# Fitting an antibody to a charged helical surface

A surface that mixes acidic and basic side chains poses a chemical problem: a binder must replace the water it displaces with suitable partners, without crowding like charges together. Here an antibody Fv faces such a site on a dinitrogenase iron-molybdenum cofactor biosynthesis protein. All structures and binding effects below are model predictions, not experimental findings.

Target sequence: MRVCVPTTDDAGLDAELSEHFGRAPFYTIADTETDAVETVENESDHRGGTKLPPTFVADLDVDAVIVTDIGRRSATRFAQRDIEMYQASSGTVADLRDRFADGALHQLDVDDAHDHSHRGENHDH

Starting design: VH: QVQLQQPGAELVMPGASVKLSCKASGYTSTIAFMHWVKQRPGEGLEWIGEILTSSGFTNDNQKFKGKATLTVDKSSSTAYMQLSSLTSEDSAVYYCARVEAHRRKKPRNDYWGQGTSVTVSS VL: DIQMTQSPSSLSASLGGKVTITCKASQDVYNELAWYQHKPGKGPRLLIHYADFLQPGIPSRFSGSGSGRDYSFSISNLEPVDIATYYCLQEYDLNTFGAGTKLELK

Predicted starting complex, target first:
Amino acid sequence: MRVCVPTTDDAGLDAELSEHFGRAPFYTIADTETDAVETVENESDHRGGTKLPPTFVADLDVDAVIVTDIGRRSATRFAQRDIEMYQASSGTVADLRDRFADGALHQLDVDDAHDHSHRGENHDH
Amino acid sequence: QVQLQQPGAELVMPGASVKLSCKASGYTSTIAFMHWVKQRPGEGLEWIGEILTSSGFTNDNQKFKGKATLTVDKSSSTAYMQLSSLTSEDSAVYYCARVEAHRRKKPRNDYWGQGTSVTVSS
Amino acid sequence: DIQMTQSPSSLSASLGGKVTITCKASQDVYNELAWYQHKPGKGPRLLIHYADFLQPGIPSRFSGSGSGRDYSFSISNLEPVDIATYYCLQEYDLNTFGAGTKLELK
């Protein structure tokens, strides 16, 4: 499976999980069956591009994403595209890939996503 | 085989509210959005909003904010749209559509009701 | 809000002919665009999604193409069953239908 991790840098398997999905500087894609890794710079609308973050990630042809937190609108877009969402608090891409492959990560659905309306503002589509 | 059942017609008074139903049967997936679409006589299709059938989370067209309210009843597999403060502008055919989760470049399950004709009379 | 400009508003064409309908978005929709057929008394029918992916069971004489803001839909070898109104739908940010194109046969 191809698993997308928002990361703080471009260190591949050693990159750390970002606390921000939409504003992460990079997305790192790991393969659960190999040591293959691919890192792309986040060029979505939060990082100087025009594409919404969930659409940008969907273009990377991934099966799942691992996030610390995600807005409900982005979670809805992943649900529409049949991309699974999993939660972790921290870790390297290598650690998260292995925990994902072992079934050790909690799977999210749209109900588990943060409701940005609690803050009176929603800027992550 | 998925089918969406809508009442054929509703006759309502100006200023009242109406609650339109869309009952799904025979579906094979649990992850889906129910969409609502309006068509006035002689006009095109207009998207009202969507609701995630598992959670009730909605995305709505801003034009219908305050006019249309979407809900679901999971136990009966029925989606609802309530139209409030009815005027002649609300006289239209209203369709529901079930769009299941899908990948790009792959088959998509897309099911439509036959529509409910709403007439707002004076 | 993303606006869709669909052209033409109506078409008249001969059996066995070919027609092309266009939609232009007010911004890039990244191929998240569908084409629907709508006949009186029936619900709409999905023909194409993601700009060019033909649904199972839809004849290969239907096709879609385009990218960015500019999308096209074509029907070749027109048949009487193709008499309908056709709509594009952008699905990138919320959903917006084009105004529709009524197709009639001469």
């Amino acid at each position: 499976m191809r698993v997308c991790v928002p990361t703080t840098d471009d260190a591949g398997l050693d990159a750390e999980l970002s606390e921000h999905f939409g504003r992460a500087p990079f997305y790192t894609i790991a393969d659960t069956e190999t040591d293959a890794v691919e890192t792309v710079e986040n060029e979505s609308d939060h990082r100087g591009g025009t594409k919404l973050p969930p659409t940008f990630v969907a273009d990377l042809d991934v099966d799942a994403v691992i996030v610390t937190d995600i807005g409900r609108r982005s979670a809805t877009r992943f649900a529409q595209r049949d991309i699974e969402m999993y939660q972790a608090s921290s870790g390297t891409v290598a650690d998260l890939r292995d925990r994902f492959a072992d079934g050790a990560l909690h799977q999210l659905d749209v109900d588990d996503a943060h409701d940005h309306s609690h803050r009176g503002e929603n800027h992550d589509h | 085989q998925v089918q969406l059942q809508q009442p054929g017609a509703e006759l309502v008074m100006p200023g009242a509210s109406v609650k339109l139903s869309c009952k799904a049967s025979g579906y094979t997936s649990t992850i889906a959005f129910m969409h609502w679409v309006k068509q006035r006589p002689g006009e095109g299709l207009e998207w009202i909003g969507e609701i995630l059938t598992s959670s009730g989370f909605t995305n709505d067209n801003q034009k219908f904010k305050g006019k249309a309210t979407l809900t679901v009843d999971k136990s009966s597999s029925t989606a609802y749209m309530q139209l409030s403060s009815l005027t002649s502008e609300d006289s239209a055919v209203y369709y529901c559509a079930r769009v299941e989760a899908h990948r790009r470049k792959k088959p998509r399950n897309d099911y439509w009701g036959q529509g409910t004709s709403v007439t707002v009379s004076s | 809000d993303i606006q869709m400009t669909q052209s033409p508003s109506s078409l008249s064409a001969s059996l066995g002919g070919k027609v092309t309908i266009t939609c232009k978005a007010s911004q890039d929709v990244y191929n998240e665009l569908a084409w629907y057929q709508h006949k009186p008394g029936k619900g709409p029918r999905l023909l194409i999604h993601y700009a060019d992916f033909l649904q199972p069971g839809i004849p290969s004489r239907f096709s879609g193409s385009g990218s960015g803001r500019d999308y096209s839909f074509s029907i070749s070898n027109l048949e009487p069953v193709d008499i309908a109104t056709y709509y594009c739908l952008q699905e990138y940010d919320l959903n917006t239908f084009g105004a529709g194109t009524k197709l009639e046969l001469k």

Numbering runs sequentially along each chain. Antibody residues are marked heavy or light, and all others belong to the target. Each mutant is made from, and compared with, the best design so far.

## Light Tyr92 and the heavy-chain rim

Heavy Ile31 grazes Ala79. Light Tyr92 rests against Leu52 and Thr55, and hydrogen-bonds to Leu52's backbone and, through its own backbone, to Arg77. Does binding get worse or better with heavy Ile31 to Met and light Tyr92 to Phe?

Prediction: Much worse, most likely. No reliable pose emerges. Phenylalanine lacks tyrosine's hydroxyl, which may cost the Leu52 bond, though either substitution could be responsible.

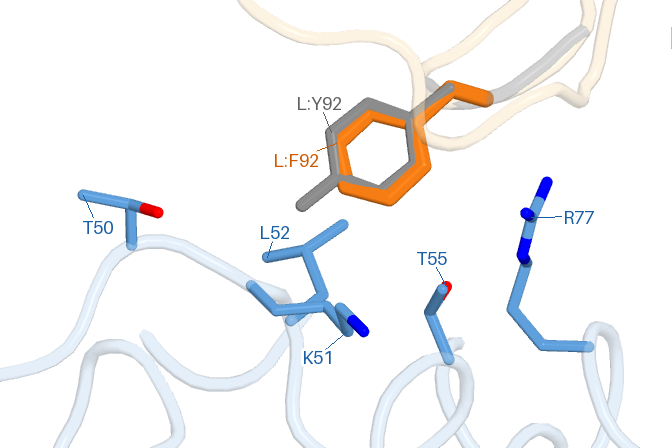
Light Tyr92 to Phe, overlaid on the earlier pose near Leu52 and Thr55, with the old side chain gray, the new one orange and target residues blue. Dashes in these pictures mark polar contacts in a single prediction; the description keeps to bonds found in a majority of the models.

Heavy Ser55 only brushes Val110 and Asp111. Gain, loss or no change from heavy Ser55 to Asn, again with light Tyr92 to Phe beside Leu52?

Prediction: A large loss. The antibody again cannot be placed with confidence, so suspicion falls on the shared substitution and its missing hydroxyl.

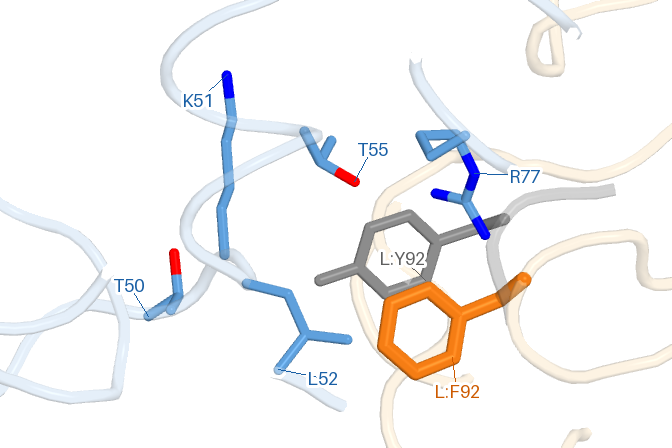
Light Tyr92 to Phe near Leu52, Thr55 and Arg77.

## Around Gln80 and Arg81

Heavy His102 hydrogen-bonds to Arg81 and, backbone to backbone, to Gln80. Heavy Arg104 touches Ala58 and forms a salt bridge with Asp59, close to the like-charged Arg81. Do heavy His102 to Arg and heavy Arg104 to Gly improve recognition?

Prediction: No, recognition worsens. The Gln80 bond survives, but the histidine's Arg81 bond and the Asp59 bridge disappear. New hydrogen bonds to Arg72 and Thr76 apparently cannot compensate.

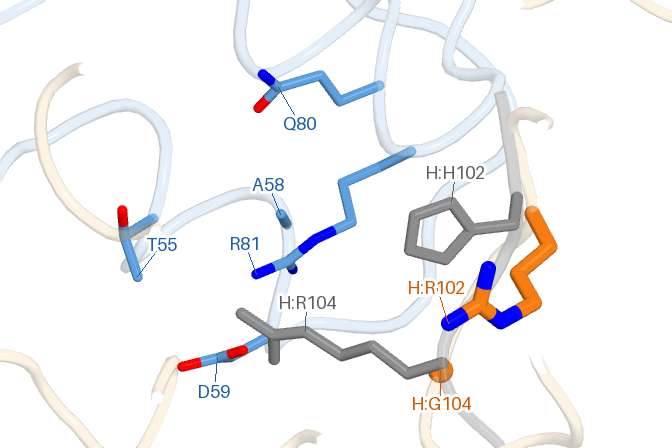
Heavy His102 to Arg and heavy Arg104 to Gly near Asp59, Gln80 and Arg81.

Heavy Ala101 skims Ala79, Gln80 and Asp82, while light Glu32 hydrogen-bonds to Thr55 and pairs with Arg77 and Arg81. Are heavy Ala101 to Val and light Glu32 to Gln predicted to strengthen or weaken binding?

Prediction: They are expected to weaken it greatly. No convincing complex forms. Glutamine cannot offset the arginines' charge, and branched valine may crowd its neighbours.

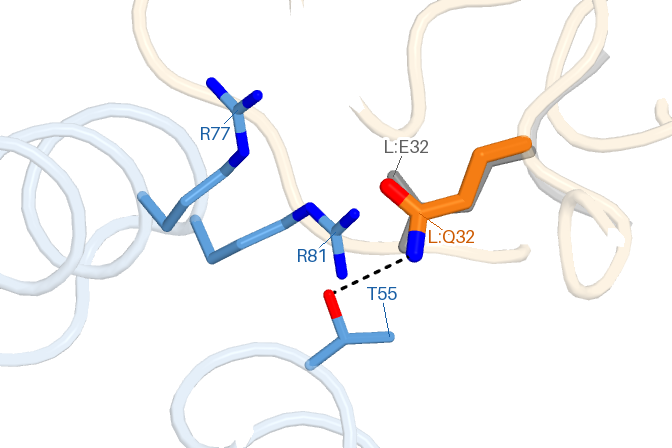
Light Glu32 to Gln near Thr55, Arg77 and Arg81.

Heavy Glu50 hydrogen-bonds to Gln80, light Glu32 pairs with Arg77 and Arg81, and light Tyr92 holds Leu52. Do heavy Glu50 to Pro, light Glu32 to Asn and light Tyr92 to Val reduce affinity?

Prediction: Yes, modelled affinity seems to fall sharply. The pose is uncertain. Several polar contacts are probably lost together, and proline may also distort the backbone.

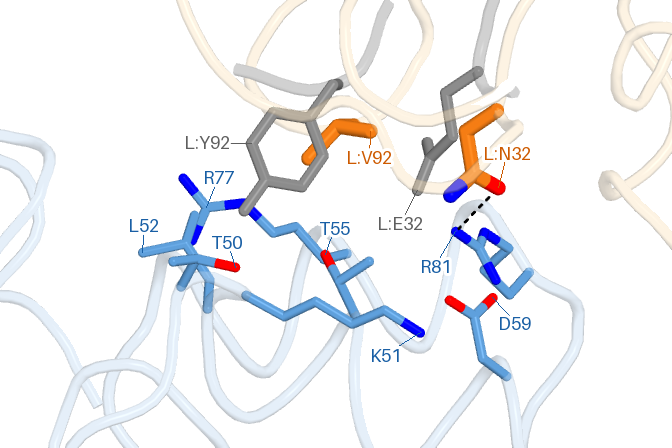
Light Tyr92 to Val and light Glu32 to Asn near Leu52, Arg77 and Arg81.

## The Ala79 edge

Heavy Ile31 just reaches Ala79, and heavy Lys106 has no lasting target contact. Does binding get worse or better with heavy Ile31 to Leu and heavy Lys106 to Arg?

Prediction: Better, most likely, and both substitutions are carried forward. Leucine settles against Ala79, while the arginine still has no steady partner. Elsewhere, the backbone of heavy Thr58 bonds to Arg72, heavy Arg104 presses against Asp59, and light Glu32 approaches that same acid. Leucine's more distant branch point may improve the fit, but neither substitution is tested alone.

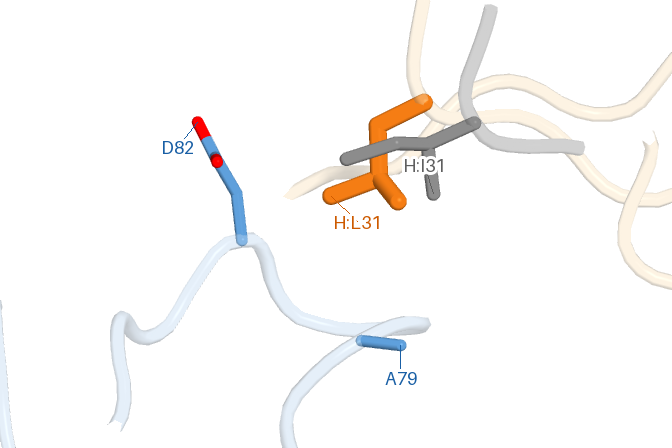
Heavy Ile31 to Leu near Ala79 and Asp82.

## Heavy Arg103 and the Asp63 loop

Heavy Arg103 forms a salt bridge with Asp63 and hydrogen-bonds to the backbones of Arg81 and Asp82. The backbone of light Glu91 bonds to Arg77. Gain, loss or no change from heavy Arg103 to Trp and light Glu91 to Ile?

Prediction: A large loss. No dependable pose is found. Tryptophan offers bulk without positive charge, probably a poor exchange beside an acidic loop.

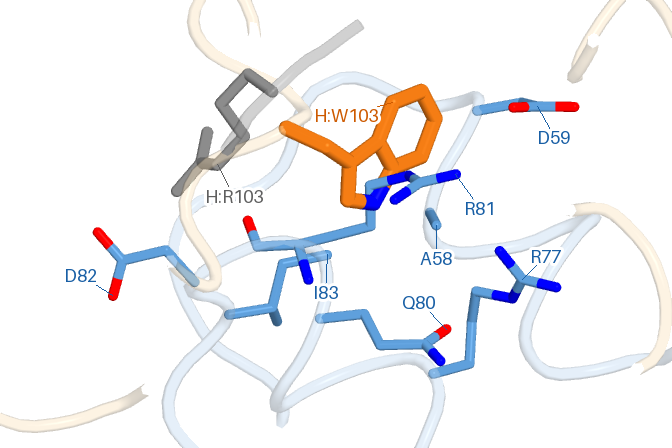
Heavy Arg103 to Trp, overlaid on the earlier pose near Arg81 and Asp82.

Light Glu32 pairs with Arg81 near Asp59, which light Tyr50 grazes. Do light Glu32 to Tyr and light Tyr50 to Asn, together with heavy Arg103 to Trp beside Asp63, improve recognition?

Prediction: No, recognition worsens severely. The model settles on no clear arrangement, plausibly because both chains give up salt-bridging residues.

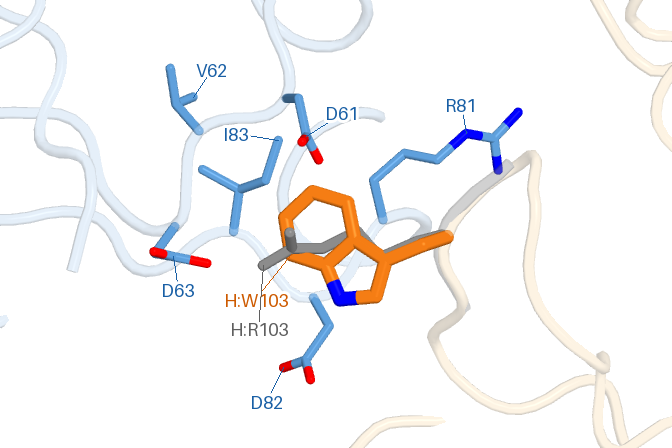
Heavy Arg103 to Trp, overlaid on the earlier pose near Asp61, Asp63 and Asp82.

In the best design so far, heavy Arg103 still meets Asp63 and light Glu91 meets Arg77. Are heavy Arg103 to Val and light Glu91 to Asp predicted to strengthen or weaken binding?

Prediction: They are expected to weaken it greatly. Light Asp91 keeps the backbone bond, but heavy Val103 merely brushes Arg81. The arginine's lost salt bridge and hydrogen bonds are the likelier cause.

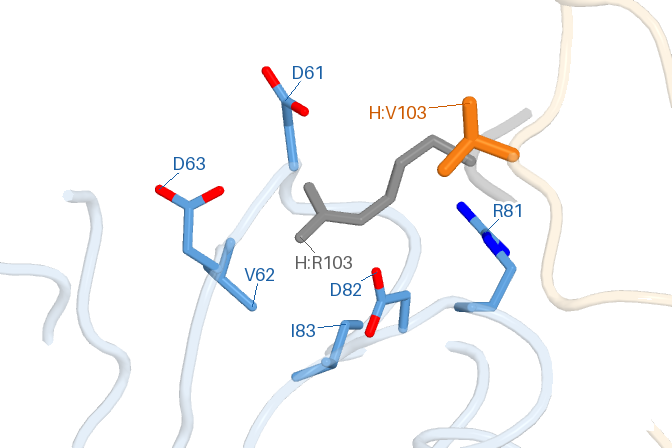
Heavy Arg103 to Val near Asp63, Arg81 and Asp82.

Heavy Phe57 lies against Arg72 and Val110. Does heavy Phe57 to Tyr, with heavy Arg103 to Leu at the Asp63 bridge, reduce affinity?

Prediction: Yes, computed affinity seems to drop steeply. Without a trustworthy pose, the tyrosine is hard to judge. Every uncharged replacement for heavy Arg103 accompanies a large loss, suggesting that hydrophobic side chains cannot do its job.

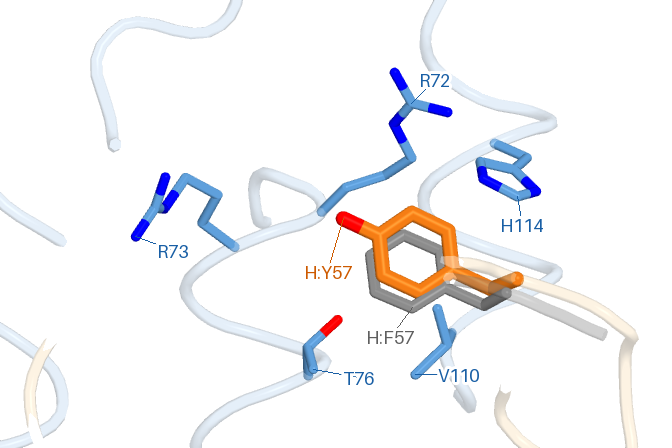
Heavy Phe57 to Tyr near Arg72, Thr76 and Val110.

## The flanks at Val110 and Leu52

Heavy Ser55 skims Asp111, heavy His102 bonds to Gln80 and Arg81, and light Tyr30 leans on Lys51. Does binding get worse or better with heavy Ser55 to Gln, heavy His102 to Tyr and light Tyr30 to Trp?

Prediction: Better, most likely, and all three are carried forward. Heavy Gln55 rests on Asp109 and hydrogen-bonds to the backbones of Val110 and Asp111. Light Trp30 covers Thr50 and Lys51. Heavy Tyr102 keeps the Gln80 bond but loses the one to Arg81. Glutamine's reach and tryptophan's broader ring may both help, though their effects cannot be separated.

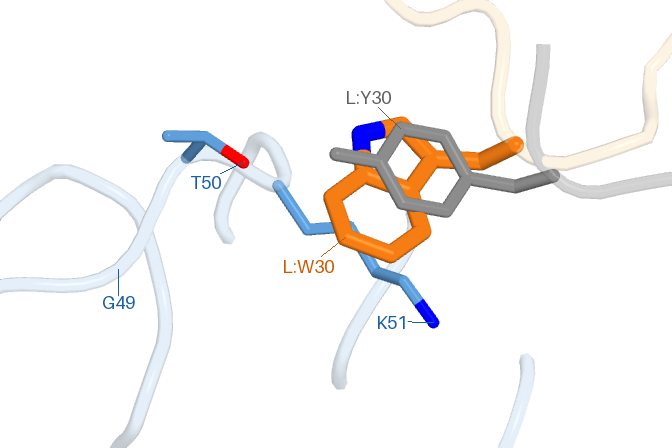
Light Tyr30 to Trp near Gly49, Thr50 and Lys51.

Heavy Tyr102 bonds to Gln80's backbone, and light Tyr92 engages Leu52, Thr55 and Arg77. Gain, loss or no change from heavy Tyr102 to Asn and light Tyr92 to Gln?

Prediction: Loss. The Gln80 and Arg77 bonds persist. Light Gln92 touches Leu52 and hydrogen-bonds to Thr55, but misses Leu52's backbone. Together with the phenylalanine and valine mutants, this suggests that tyrosine's ring positions a useful hydroxyl.

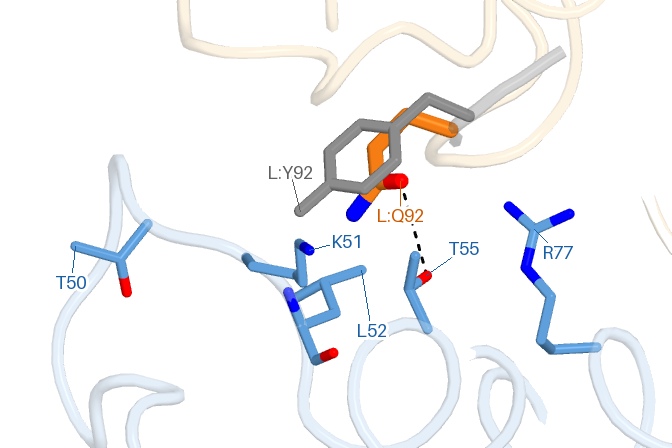
Light Tyr92 to Gln near Leu52, Thr55 and Arg77.

## The helices bearing Asp59 and Gln80

Heavy Tyr102 bonds to Gln80, heavy Arg104 grips Asp59's side chain and backbone, and light Glu32 pairs with Arg77 and Arg81. Do heavy Tyr102 to Glu, heavy Arg104 to Gly and light Glu32 to Trp improve recognition?

Prediction: No, recognition worsens severely. The Gln80 backbone bond remains, but glycine loses Asp59 and tryptophan only lies against Arg81. The missing salt bridges probably outweigh gains elsewhere, including one between light Asp93 and Arg77.

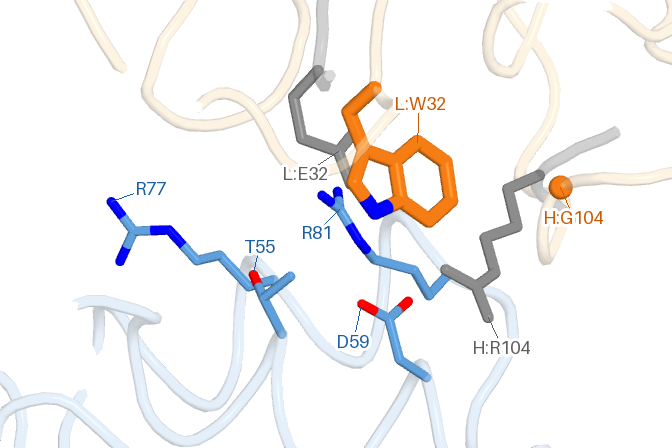
Light Glu32 to Trp and heavy Arg104 to Gly near Asp59, Arg77 and Arg81.

Heavy Phe33 covers Thr76, Ala79 and Gln80, and heavy Asn59 hydrogen-bonds to Thr76. Are heavy Phe33 to Asn and heavy Asn59 to Thr predicted to strengthen or weaken binding?

Prediction: They are expected to weaken it greatly. Heavy Asn33 scarcely reaches Gln80, and heavy Thr59 has no stable contact. The shorter side chains probably leave this helix face poorly covered.

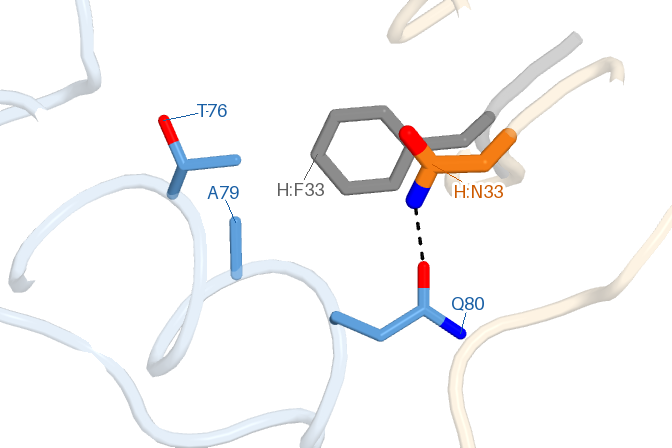
Heavy Phe33 to Asn near Thr76, Ala79 and Gln80.

Heavy Arg104 pairs with Asp59 and light Asp93 with Arg73, while heavy Asp110 has no regular target partner. Do heavy Arg104 to Lys, heavy Asp110 to Glu and light Asp93 to Ser reduce affinity?

Prediction: No, modelled affinity seems steady, and the substitutions are not kept. Lysine preserves the Asp59 salt bridge without the backbone bond, so positive charge may suffice there. Serine only grazes Arg73 and Arg77, suggesting that the Arg73 bridge is dispensable.

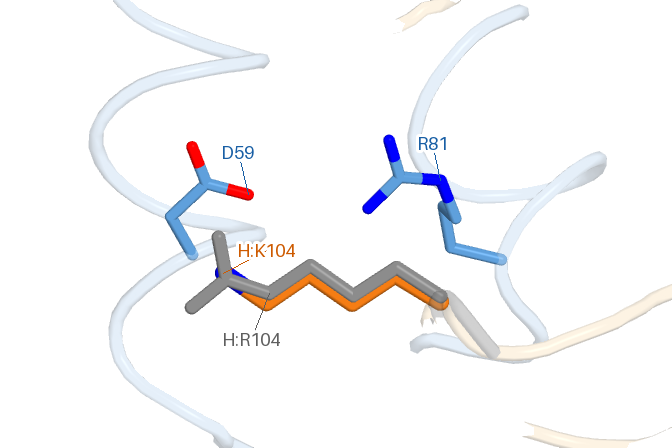
Heavy Arg104 to Lys near Asp59 and Arg81.

## Beside Asp82

Heavy Leu31 touches Ala79 and Asp82, heavy Asn59 bonds to Thr76, and heavy Ala101 sits against Asp82. Does binding get worse or better with heavy Leu31 to Glu, heavy Asn59 to Glu and heavy Ala101 to Val?

Prediction: Much worse, most likely. No credible pose shows why. Heavy Glu31 might repel Asp82, and valine might again be too bulky.

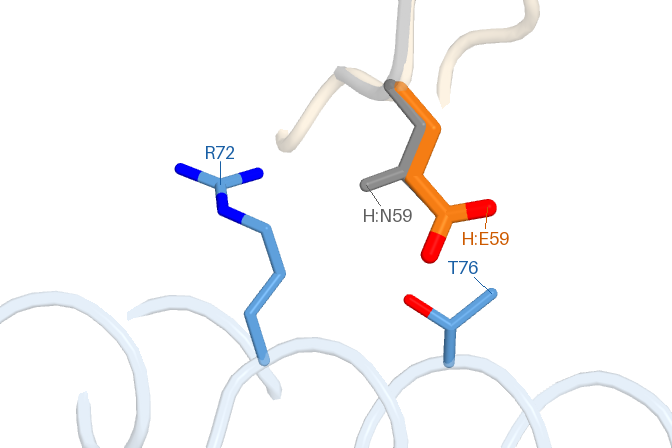
Heavy Asn59 to Glu, overlaid on the earlier pose near Arg72 and Thr76.

Heavy Ala101 adjoins Asp82, heavy Arg104 holds Asp59, and light Trp30 covers Thr50 and Lys51. Gain, loss or no change from heavy Ala101 to Asp, heavy Arg104 to Lys and light Trp30 to Lys?

Prediction: A large loss. The complex cannot be modelled reliably. Since heavy Lys104 is tolerated in another mutant, likelier causes are aspartate crowding or repelling Asp82, and light Lys30 facing the like-charged Lys51.

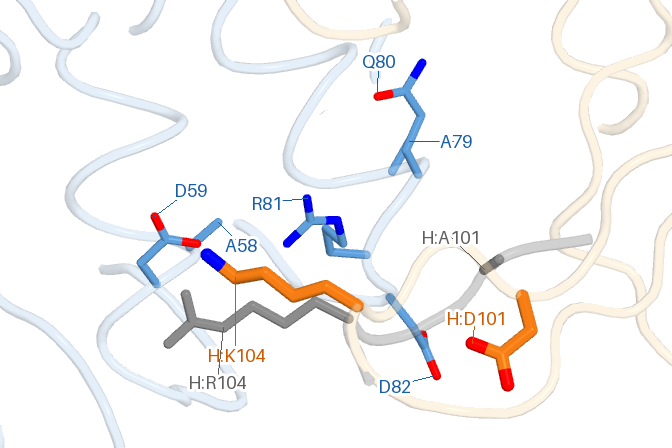
Heavy Arg104 to Lys and heavy Ala101 to Asp, overlaid on the earlier pose near Asp59 and Asp82.

## The whole interface

The best design overall carries heavy Ile31 to Leu, heavy Ser55 to Gln, heavy His102 to Tyr, heavy Lys106 to Arg and light Tyr30 to Trp. It is predicted to be far better than the start, with moderate confidence in its interface.

Final design: VH: QVQLQQPGAELVMPGASVKLSCKASGYTSTLAFMHWVKQRPGEGLEWIGEILTSQGFTNDNQKFKGKATLTVDKSSSTAYMQLSSLTSEDSAVYYCARVEAYRRKRPRNDYWGQGTSVTVSS VL: DIQMTQSPSSLSASLGGKVTITCKASQDVWNELAWYQHKPGKGPRLLIHYADFLQPGIPSRFSGSGSGRDYSFSISNLEPVDIATYYCLQEYDLNTFGAGTKLELK

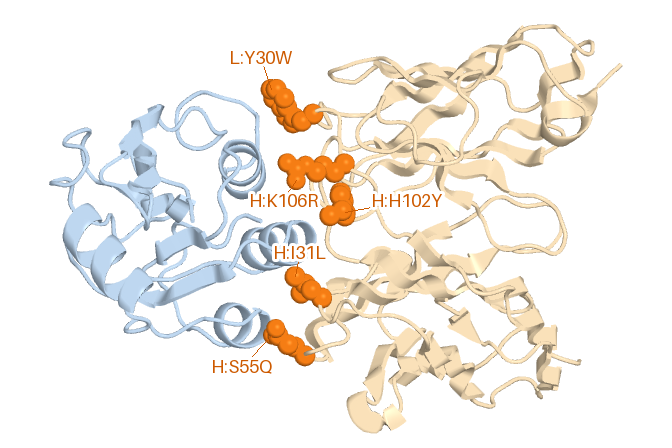
The final complex, with the target pale blue, the antibody pale orange and side chains that differ from the start as orange spheres.

Because every mutant combines substitutions, preferences at single positions are inferences. The predictions favor matched charges: heavy Arg103 facing Asp61 and Asp63, arginine or lysine at heavy 104 facing Asp59, and light Glu32 facing Arg77 and Arg81. They also favor aromatic heavy Phe33 and polar heavy Asn59 against the Thr76 helix, and light Tyr92, hydroxyl included, at Leu52.

At the edges, they favor nonpolar leucine at heavy 31, a long hydrogen-bonding glutamine at heavy 55 and a broad ring at light 30. They argue against neutralizing the central salt bridges, shrinking the aromatic contacts, enlarging heavy Ala101, or adding like charges beside Asp82 and Lys51.